Nanobody variants against a DUF3572 protein

The site on this DUF3572 domain-containing protein from Hyphomicrobiales poses a mixed chemical problem. Its helices set acidic side chains beside nonpolar ones, and its proline-rich tail mixes aromatic rings with charges. A binder has to cover the greasy parts without stripping water from polar groups that find no new partner.

Target sequence: MPIKDRSSDRTPARVRAAADQLAITALSFLARDPERIGRFLADTGIGPGDLRSAASQSGFGAGVLAFLLSDESLLLEFTANEGFRPEDVSRAQDVLNPPFDPDAPAQREF

Starting nanobody: EVQLVESGGGLVQAGGSLRLFCAASGFIFSISIMAWLRQAPGKRREWVATIDSSGNTGYADSVKDRFTISRDNAKNTVSLQMNSLKPEDTAIYFCARAFNAFGGGEGWKAKYWGQGTQVTVSS

Predicted starting complex, target first:
């Protein structure tokens, strides 16, 4: 017997939790290599001593995924090593931080 | 090397329509965020439309309901259907590859764009 009520209640929370877990996995992957984590910190402007406090901020996970998505060779290495597809990473990024908000003011800079 | 080549621009009368195309190469197109930007003479470059890898779209207020962005991952192309064109839509239109902004804010940043295609709307 299928249980339909459980799936409707949990689907958005399960999708976000999976995206958050992917972001945690991505951070751990970067942290194994001082050069990779150093590049991440340089690109985001986070000092090495500030990483722990930054990691607790809203939006940090999306930033980690954005970093991977901006470097395709690193992305491909991450996904091969951890058993994901590149599409899994881009999907997780869309869940955590959509690139646009149709209801927000147009405040974006180019 | 990332390459973005726009086409389909031209001269059209107000109220008319045009369809722009962008051919993309040099990156994994299926996971990309793509955008159309435009720049009118003497003005700053402005956002027109965005489409993410999941197919979600966004539009500047000035073009909403008149323009439609679409993508074809099999052909590595982005299109912009422009209807009900106004003289204010006169600009060079650029296809861009965008990325989400890092850090604590909503946003995205176009990093690569092509040479552009001229759209001129006469009254």
């Amino acid at each position: 017997m299928p249980i339909k009520d459980r799936s409707s209640d949990r689907t958005p929370a399960r999708v976000r939790a999976a995206a958050d877990q992917l972001a945690i996995t991505a951070l751990s992957f970067l942290a194994r290599d001082p050069e990779r984590i150093g590049r991440f910190l340089a690109d985001t402007g986070i000092g090495p001593g500030d990483l722990r406090s930054a990691a607790s901020q809203s939006g940090f996970g999306a930033g980690v995924l954005a970093f991977l998505l901006s470097d395709e060779s690193l992305l491909l290495e991450f996904t091969a090593n951890e058993g994901f597809r590149p599409e899994d990473v881009s999907r997780a990024q869309d869940v955590l931080n959509p690139p646009f908000d149709p209801d927000a003011p147009a405040q974006r800079e180019f | 090397e990332v390459q973005l080549v726009e086409s389909g621009g031209g001269l059209v009368q107000a109220g008319g329509s045009l369809r722009l195309f962008c051919a993309a190469s040099g990156f994994i197109f299926s996971i990309s965020i793509m955008a159309w930007l435009r720049q009118a003479p003497g003005k700053r470059r402005e956002w027109v439309a965005t489409i993410d890898s999941s197919g979600n779209t966004g539009y500047a207020d000035s073009v909403k309901d008149r323009f439609t962005i679409s993508r074809d991952n099999a052909k590595n192309t982005v299109s912009l259907q422009m209807n009900s064109l106004k003289p204010e839509d006169t600009a060079i239109y650029f296809c861009a590859r965008a990325f989400n902004a890092f850090g604590g804010g909503e946003g995205w940043k176009a990093k690569y764009w092509g040479q552009g295609t001229q759209v001129t709307v006469s009254s």

Every complex here is a computed model, and every outcome is a prediction, not a measurement. Numbering runs sequentially along each chain and follows no antibody scheme. Each trial changes the nanobody's parent sequence, meaning the best design so far, and is judged against it.

Trial 1 puts glutamate in place of Ser54 in CDR2, and predicted affinity decreases. The serine hydrogen bonds to target Asp94. The variant cannot be placed reliably on the target, but a carboxylate facing that aspartate would plausibly be repelled. Serine stays.

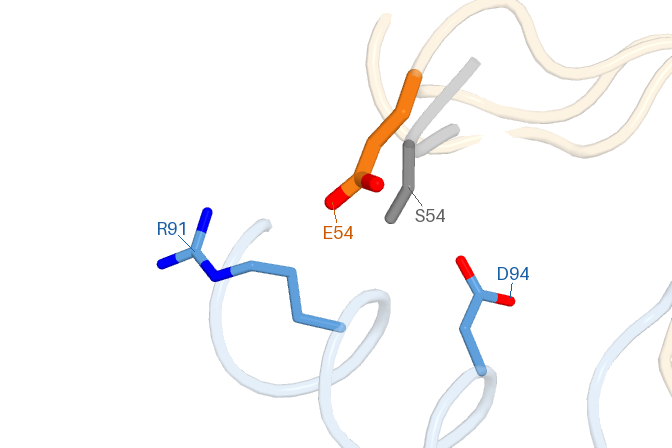
Glutamate in place of Ser54 near target Arg91 and Asp94, with the old side chain gray, the new one orange and target residues blue. Here and below, any dashes link polar atoms that lie close in one sampled model; the description keeps to bonds found in a majority of the models.

Trial 2, aspartate in place of Ile31 in CDR1, scores below the parent sequence. Isoleucine rests against target Pro86, Glu87 and Ser90. The new geometry is uncertain, though aspartate probably gives up nonpolar contact while bringing a like charge toward target Glu87.

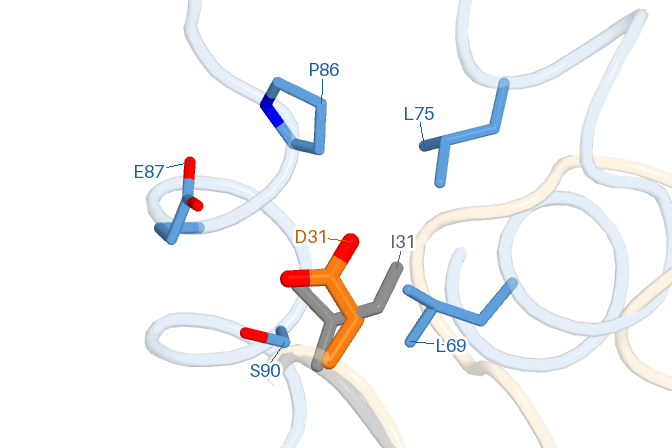
Aspartate in place of Ile31, overlaid on the parent pose, with target Leu69, Pro86, Glu87 and Ser90.

Trial 3 combines arginine in place of Ser53 in CDR2 with leucine in place of Asn100 in CDR3. The predicted effect is positive. Where serine hydrogen bonds to target Ser90 and Asp94, arginine lies against Ser90, hydrogen bonds to Gln93 and forms a salt bridge with Asp94. Leucine keeps the asparagine's contact with target Gln93, loses its bond to the Asn97 backbone and reaches Pro99. A close approach of like charges between binder Asp52 and target Asp94 also disappears. Either change could be responsible, and both carry forward.

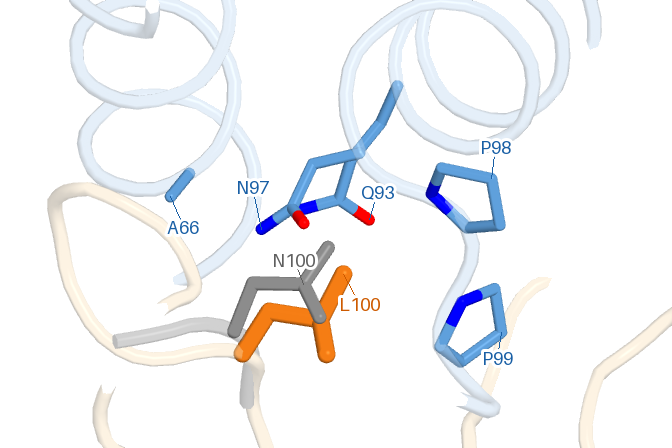
Leucine in place of Asn100, with target Gln93, Asn97 and Pro99.

Trial 4 restores asparagine in place of Leu100, and predicted binding is reduced. No dependable pose emerges, but the comparison isolates leucine as useful in this background, perhaps through its packing against target Gln93 and Pro99. Leucine is retained.

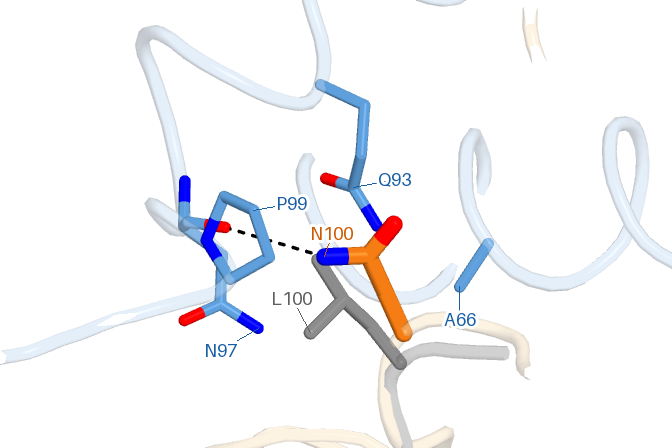
Asparagine in place of Leu100, with target Ala66, Gln93, Asn97 and Pro99.

Trial 5 has methionine in place of Ile28 in CDR1 and isoleucine in place of Trp108 in CDR3. It scores far below the parent sequence. Binder Ile28 touches target Glu72 and Pro86, and its backbone bonds to that glutamate. The tryptophan meets target Phe100 and Arg108 and bonds to the Pro99 backbone, which an isoleucine side chain cannot do. With the variant's placement unresolved, the loss could come from either change.

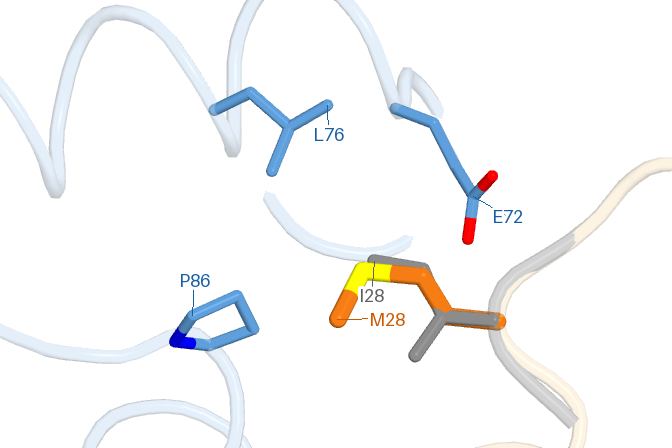
Methionine in place of Ile28, overlaid on the parent pose, with target Glu72, Leu76 and Pro86.

In trial 6, with valine in place of Ala110 in CDR3, predicted affinity increases. Both residues contact Phe110 at the end of the target's tail, and the larger, branched valine probably covers that residue more fully. Valine joins the parent sequence.

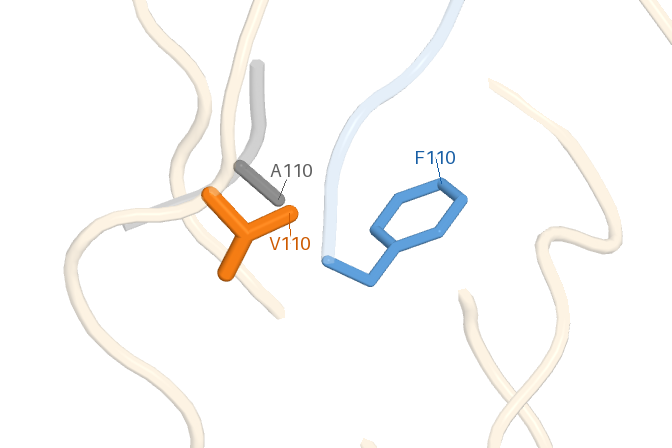
Valine in place of Ala110, with target Phe110.

Trial 7 pairs asparagine in place of Asp52 in CDR2 with asparagine in place of Leu100. The predicted effect is strongly negative. The aspartate lies against target Pro99 and Phe100, and the leucine against target Gln93 and Pro99. The new contacts are uncertain. Trial 4 suggests that losing leucine explains part of the drop.

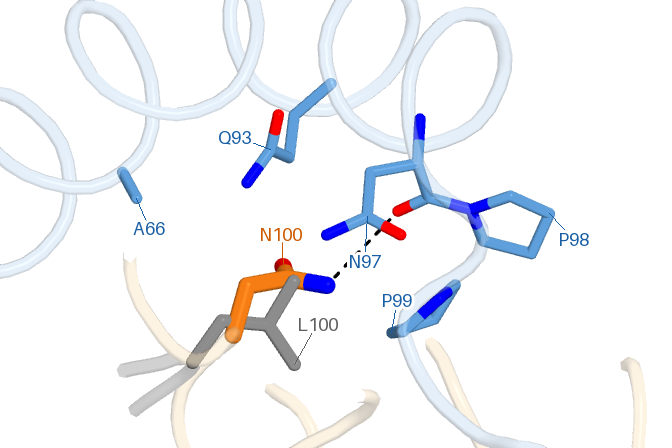
Asparagine in place of Leu100, with target Gln93, Asn97, Pro98 and Pro99.

Trial 8, serine in place of Leu100 and arginine in place of Trp108, underperforms in silico by a wide margin. The variant has no trustworthy pose. Serine likely forfeits the leucine's packing against target Gln93 and Pro99, while arginine brings positive charge to where tryptophan touches target Arg108.

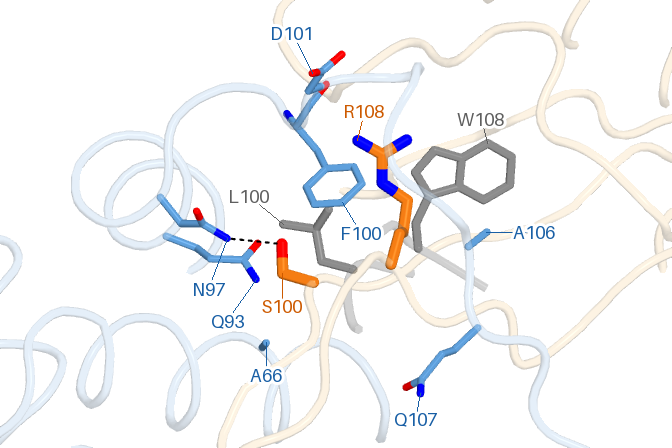
Serine in place of Leu100 and arginine in place of Trp108, with target Gln93, Asn97, Phe100 and Gln107.

Trial 9 introduces asparagine in place of Asp52, serine in place of Arg53, asparagine in place of Leu100 and phenylalanine in place of Ala101. Predicted binding is improved, and the nanobody shifts on the target. In CDR3, where alanine has no consistent partner, phenylalanine packs against target Ala66 and makes a backbone-to-backbone hydrogen bond with Gly63. Binder Asn52 touches target Asp94, binder Ser53 bonds to target Ser90 and Asp94, and binder Asn100 only grazes the surface.

The same two asparagines fare badly in trial 7, so the difference lies with the serine, the phenylalanine or both. Leucine's earlier value seems to depend on its neighbors and the pose. All four changes carry forward.

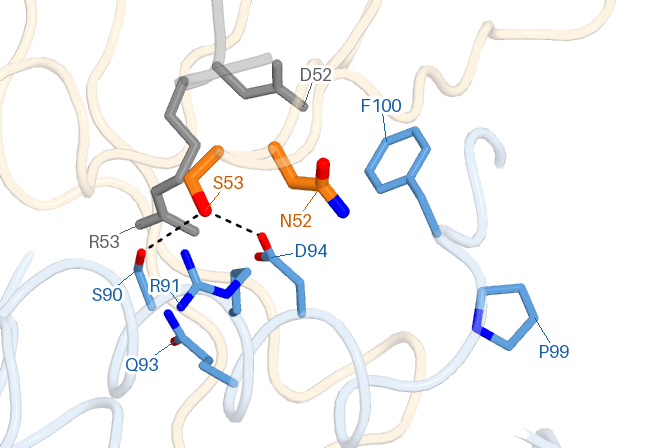
Serine in place of Arg53 and asparagine in place of Asp52, with target Ser90, Gln93, Asp94 and Pro99.

Trial 10, valine in place of Ala98 and alanine in place of Gly103, outperforms the parent sequence in silico. Glycine brushes target Gly59 and Pro98, and neither new CDR3 residue holds a steady contact, so direct packing does not explain the gain. Elsewhere, framework Leu37 and Arg45 reach target Phe110, and framework Trp47 reaches target Gln107, possibly through a change in loop shape. Both changes are kept.

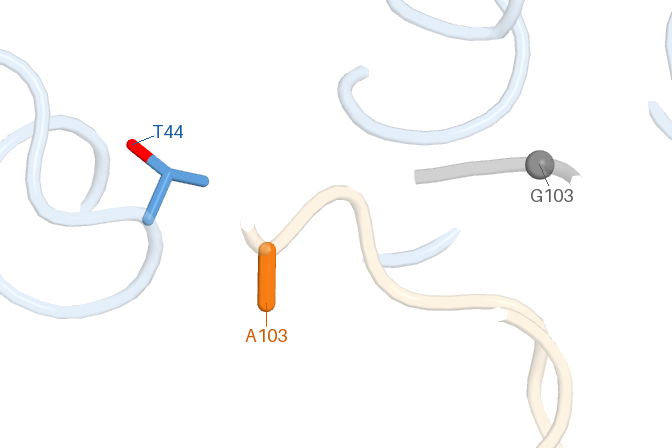
Alanine in place of Gly103, with the earlier binder overlaid on the new pose and target Thr44 drawn.

Trial 11 puts leucine in place of Trp108, and predicted affinity decreases. Tryptophan spans target Asn97, Phe100 and Gln107, whereas leucine reaches only Phe100. Framework Arg45 and Trp113 also lose touch with target Phe110. The broad indole appears better suited to this stretch of tail, and it stays.

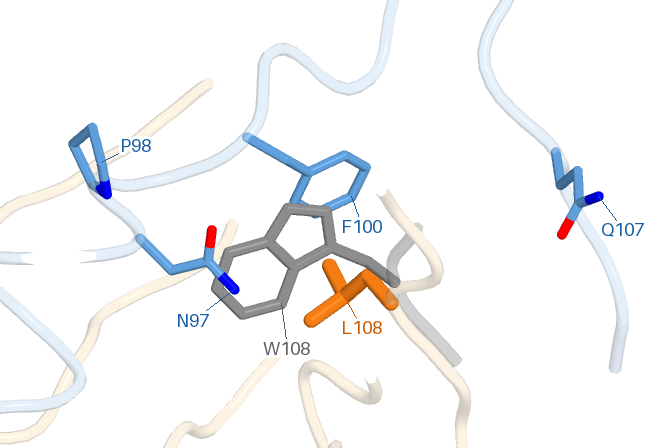
Leucine in place of Trp108, with target Asn97, Pro98, Phe100 and Gln107.

Trial 12 tests proline in place of Phe102 in CDR3, and the predicted effect is positive. Phenylalanine contacts target Gln57 and Phe60, while proline settles against Gly59, Ala62 and Pro98 in a shifted pose. The framework trades its contacts from trial 10 for new ones: binder Arg45 forms a salt bridge with target Glu109, and binder Trp47 bonds to the backbone of target Ala104 and touches Ala106. The compact, rigid ring may both fit these small target residues and shape the loop. Proline is adopted.

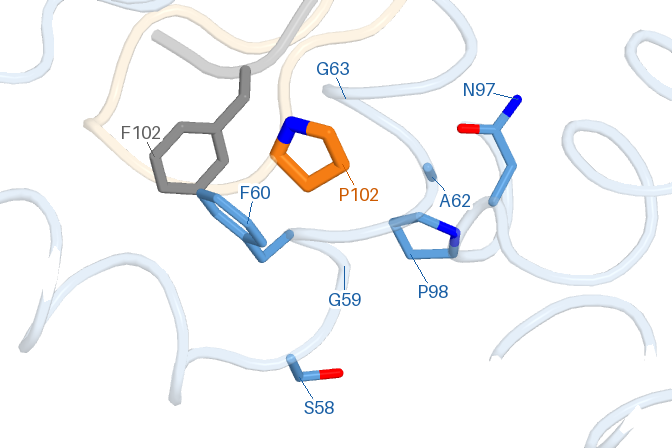
Proline in place of Phe102, with target Gly59, Phe60, Ala62 and Pro98.

Trial 13 spans all three CDRs, with alanine in place of Ser30, asparagine in place of Ser53, alanine in place of Ser54 and arginine in place of Lys109. Predicted binding is greatly reduced. Binder Ser30 only skims target Glu87, but the CDR2 serines supply hydrogen bonds to target Ser90 and Asp94. The lysine bonds to the backbone of target Asp43 and lies along Arg108 and Phe110. Disrupted hydrogen bonding is a reasonable guess, though the new pose is uncertain and no change is isolated.

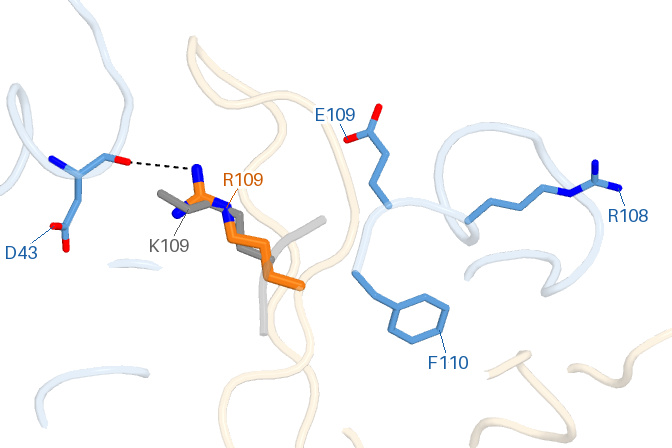
Arginine in place of Lys109, with target Asp43, Arg108, Glu109 and Phe110.

Trial 14, valine in place of Ile31 and arginine in place of Asn100, scores far below the parent sequence. Valine keeps the isoleucine's partners, target Leu69, Pro86, Glu87 and Ser90. Arginine makes only glancing contact and loses the hydrogen bond that asparagine now makes to target Asn97. The pose moves, undoing the framework contacts with target Ala104, Ala106 and Glu109. This casts suspicion on arginine without clearing valine.

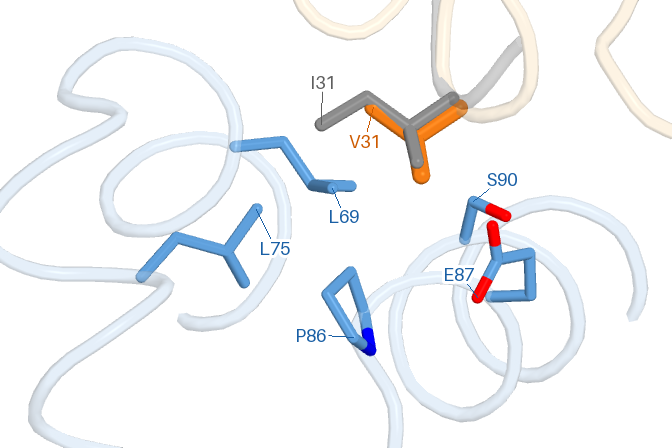
Valine in place of Ile31, with target Leu69, Pro86, Glu87 and Ser90.

In trial 15, lysine in place of Thr50 in CDR2 has a negative predicted effect. Both touch target Phe100, but binder Ser54 loses its packing against target Asp94, binder Ala103 leaves target Gln57, and binder Glu106 loses a backbone bond to target Arg108. A long, charged side chain may be hard to accommodate beside the ring.

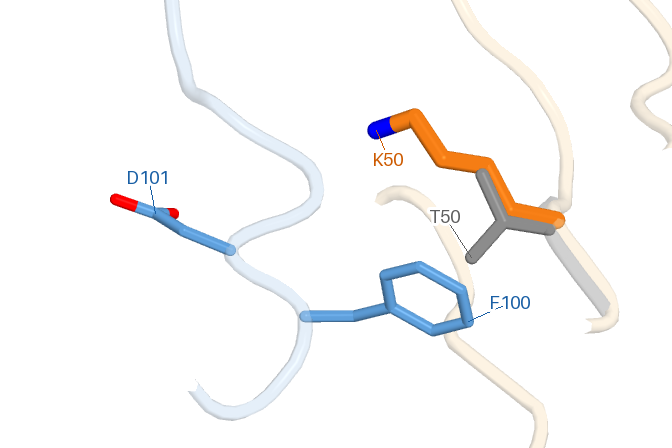
Lysine in place of Thr50, with target Phe100 and Asp101.

Trial 16 combines glutamate in place of Ile33 in CDR1 with phenylalanine in place of Pro102. Predicted affinity decreases sharply. Isoleucine lightly touches target Gln93, Asp94 and Asn97, and glutamate brings a like charge close to that aspartate. Of the proline's partners, phenylalanine keeps only target Gly59, and the pose shifts away from the framework contacts gained in trial 12. Both changes plausibly contribute.

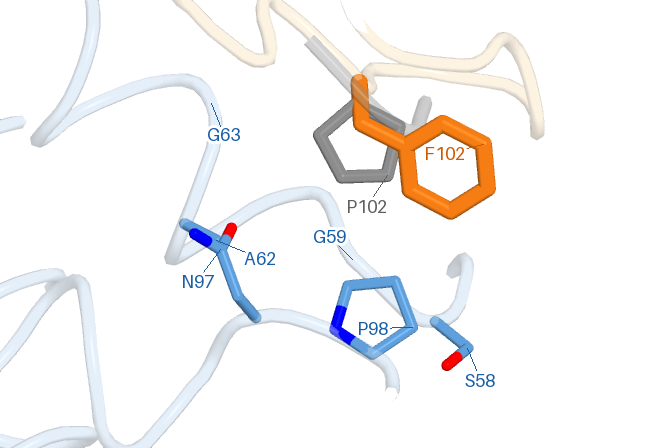
Phenylalanine in place of binder Pro102, with target Gly59, Ala62 and Pro98.

Trial 17 puts arginine in place of Asn52, and predicted binding is essentially unchanged. Arginine keeps the contact with target Asp94, adds a salt bridge to it, and bonds to the backbones of target Asp94 and Pro98. However, binder Ser53 loses its bonds to target Ser90 and Asp94, and binder Ser54 loses its backbone bond to that aspartate. Gains and losses appear to cancel, and asparagine stays.

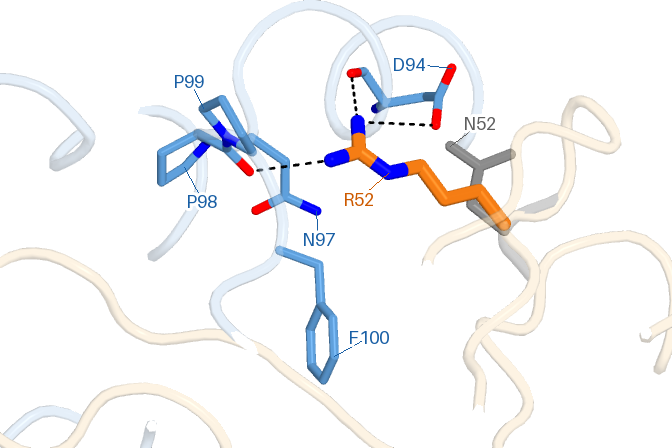
Arginine in place of Asn52, with target Asp94, Asn97 and Pro98.

Trial 18, leucine in place of Pro102 and threonine in place of Gly104, heavily underperforms in silico. Proline packs against target Gly59, Ala62 and Pro98, and glycine passes lightly over target Thr44 through Ile46 and Gln57. Neither replacement finds a lasting partner, and the framework again shifts off target Ala104, Ala106 and Glu109. CDR3 may depend on the distinctive backbone geometry of proline, glycine or both.

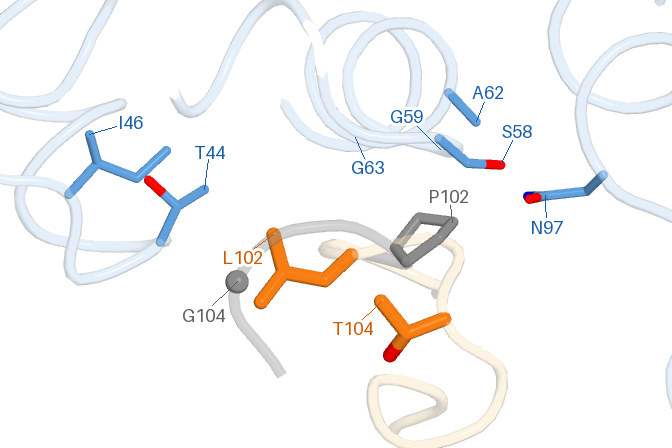
Leucine in place of binder Pro102 and threonine in place of Gly104, with target Thr44, Ile46, Gly59 and Ala62.

Trial 19 has leucine in place of Phe101 and methionine in place of Pro102. Predicted binding is reduced. Phenylalanine contacts target Thr44, Gly63, Ala66, Phe67 and Phe110, of which leucine keeps Ala66 and Phe67 while adding Asp43. Methionine holds none of the proline's contacts, and the same framework contacts are lost as the pose moves. Poorer filling and a looser loop are both possible causes. Neither change is kept.

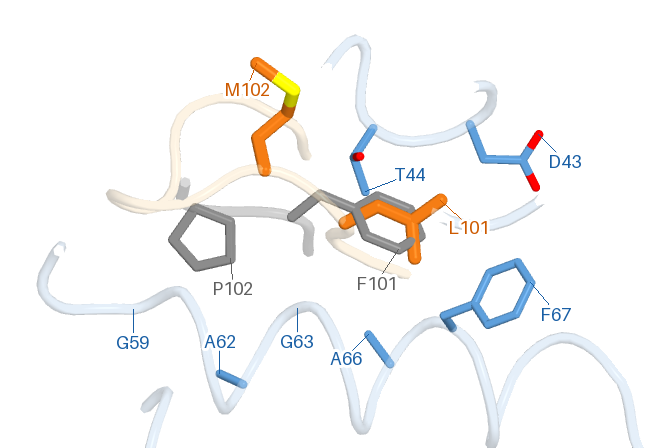
Leucine in place of Phe101 and methionine in place of binder Pro102, with target Thr44, Ala62, Ala66 and Phe67.

The best design overall comes from trial 12. It scores far above the start, and its interface is modeled with confidence. It differs from the starting nanobody by Asn52, Val98, Phe101, Pro102, Ala103 and Val110.

Final nanobody: EVQLVESGGGLVQAGGSLRLFCAASGFIFSISIMAWLRQAPGKRREWVATINSSGNTGYADSVKDRFTISRDNAKNTVSLQMNSLKPEDTAIYFCARVFNFPAGGEGWKVKYWGQGTQVTVSS

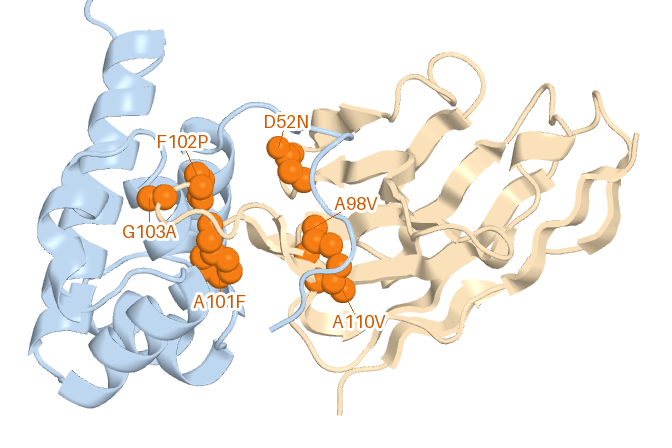
The whole final complex, with the target pale blue, the binder pale orange and side chains that differ from the start as orange spheres.

Against this target, the predictions favor a CDR3 with well-fitted nonpolar side chains. That means an aromatic ring at binder position 101 against target Ala66 and Phe67, although no trial isolates it, and proline at 102 against target Gly59, Ala62 and Pro98. Along the tail, they favor tryptophan at binder position 108 beside target Phe100 and valine at 110 beside target Phe110, in a pose that lets framework Arg45 and Trp47 take part.

Around target Ser90 and Asp94, the favored binder residues are small, neutral and polar: Asn52, Ser53 and Ser54. Binder Ile31 supplies nonpolar contact near target Pro86, while the preference at binder position 100 appears to depend on its surroundings. The predictions disfavor acidic side chains near target Glu87 or Asp94, lysine at binder position 50, and replacement of binder Pro102 or Trp108. An added salt bridge offers no expected gain when it costs the hydrogen bonds beside it.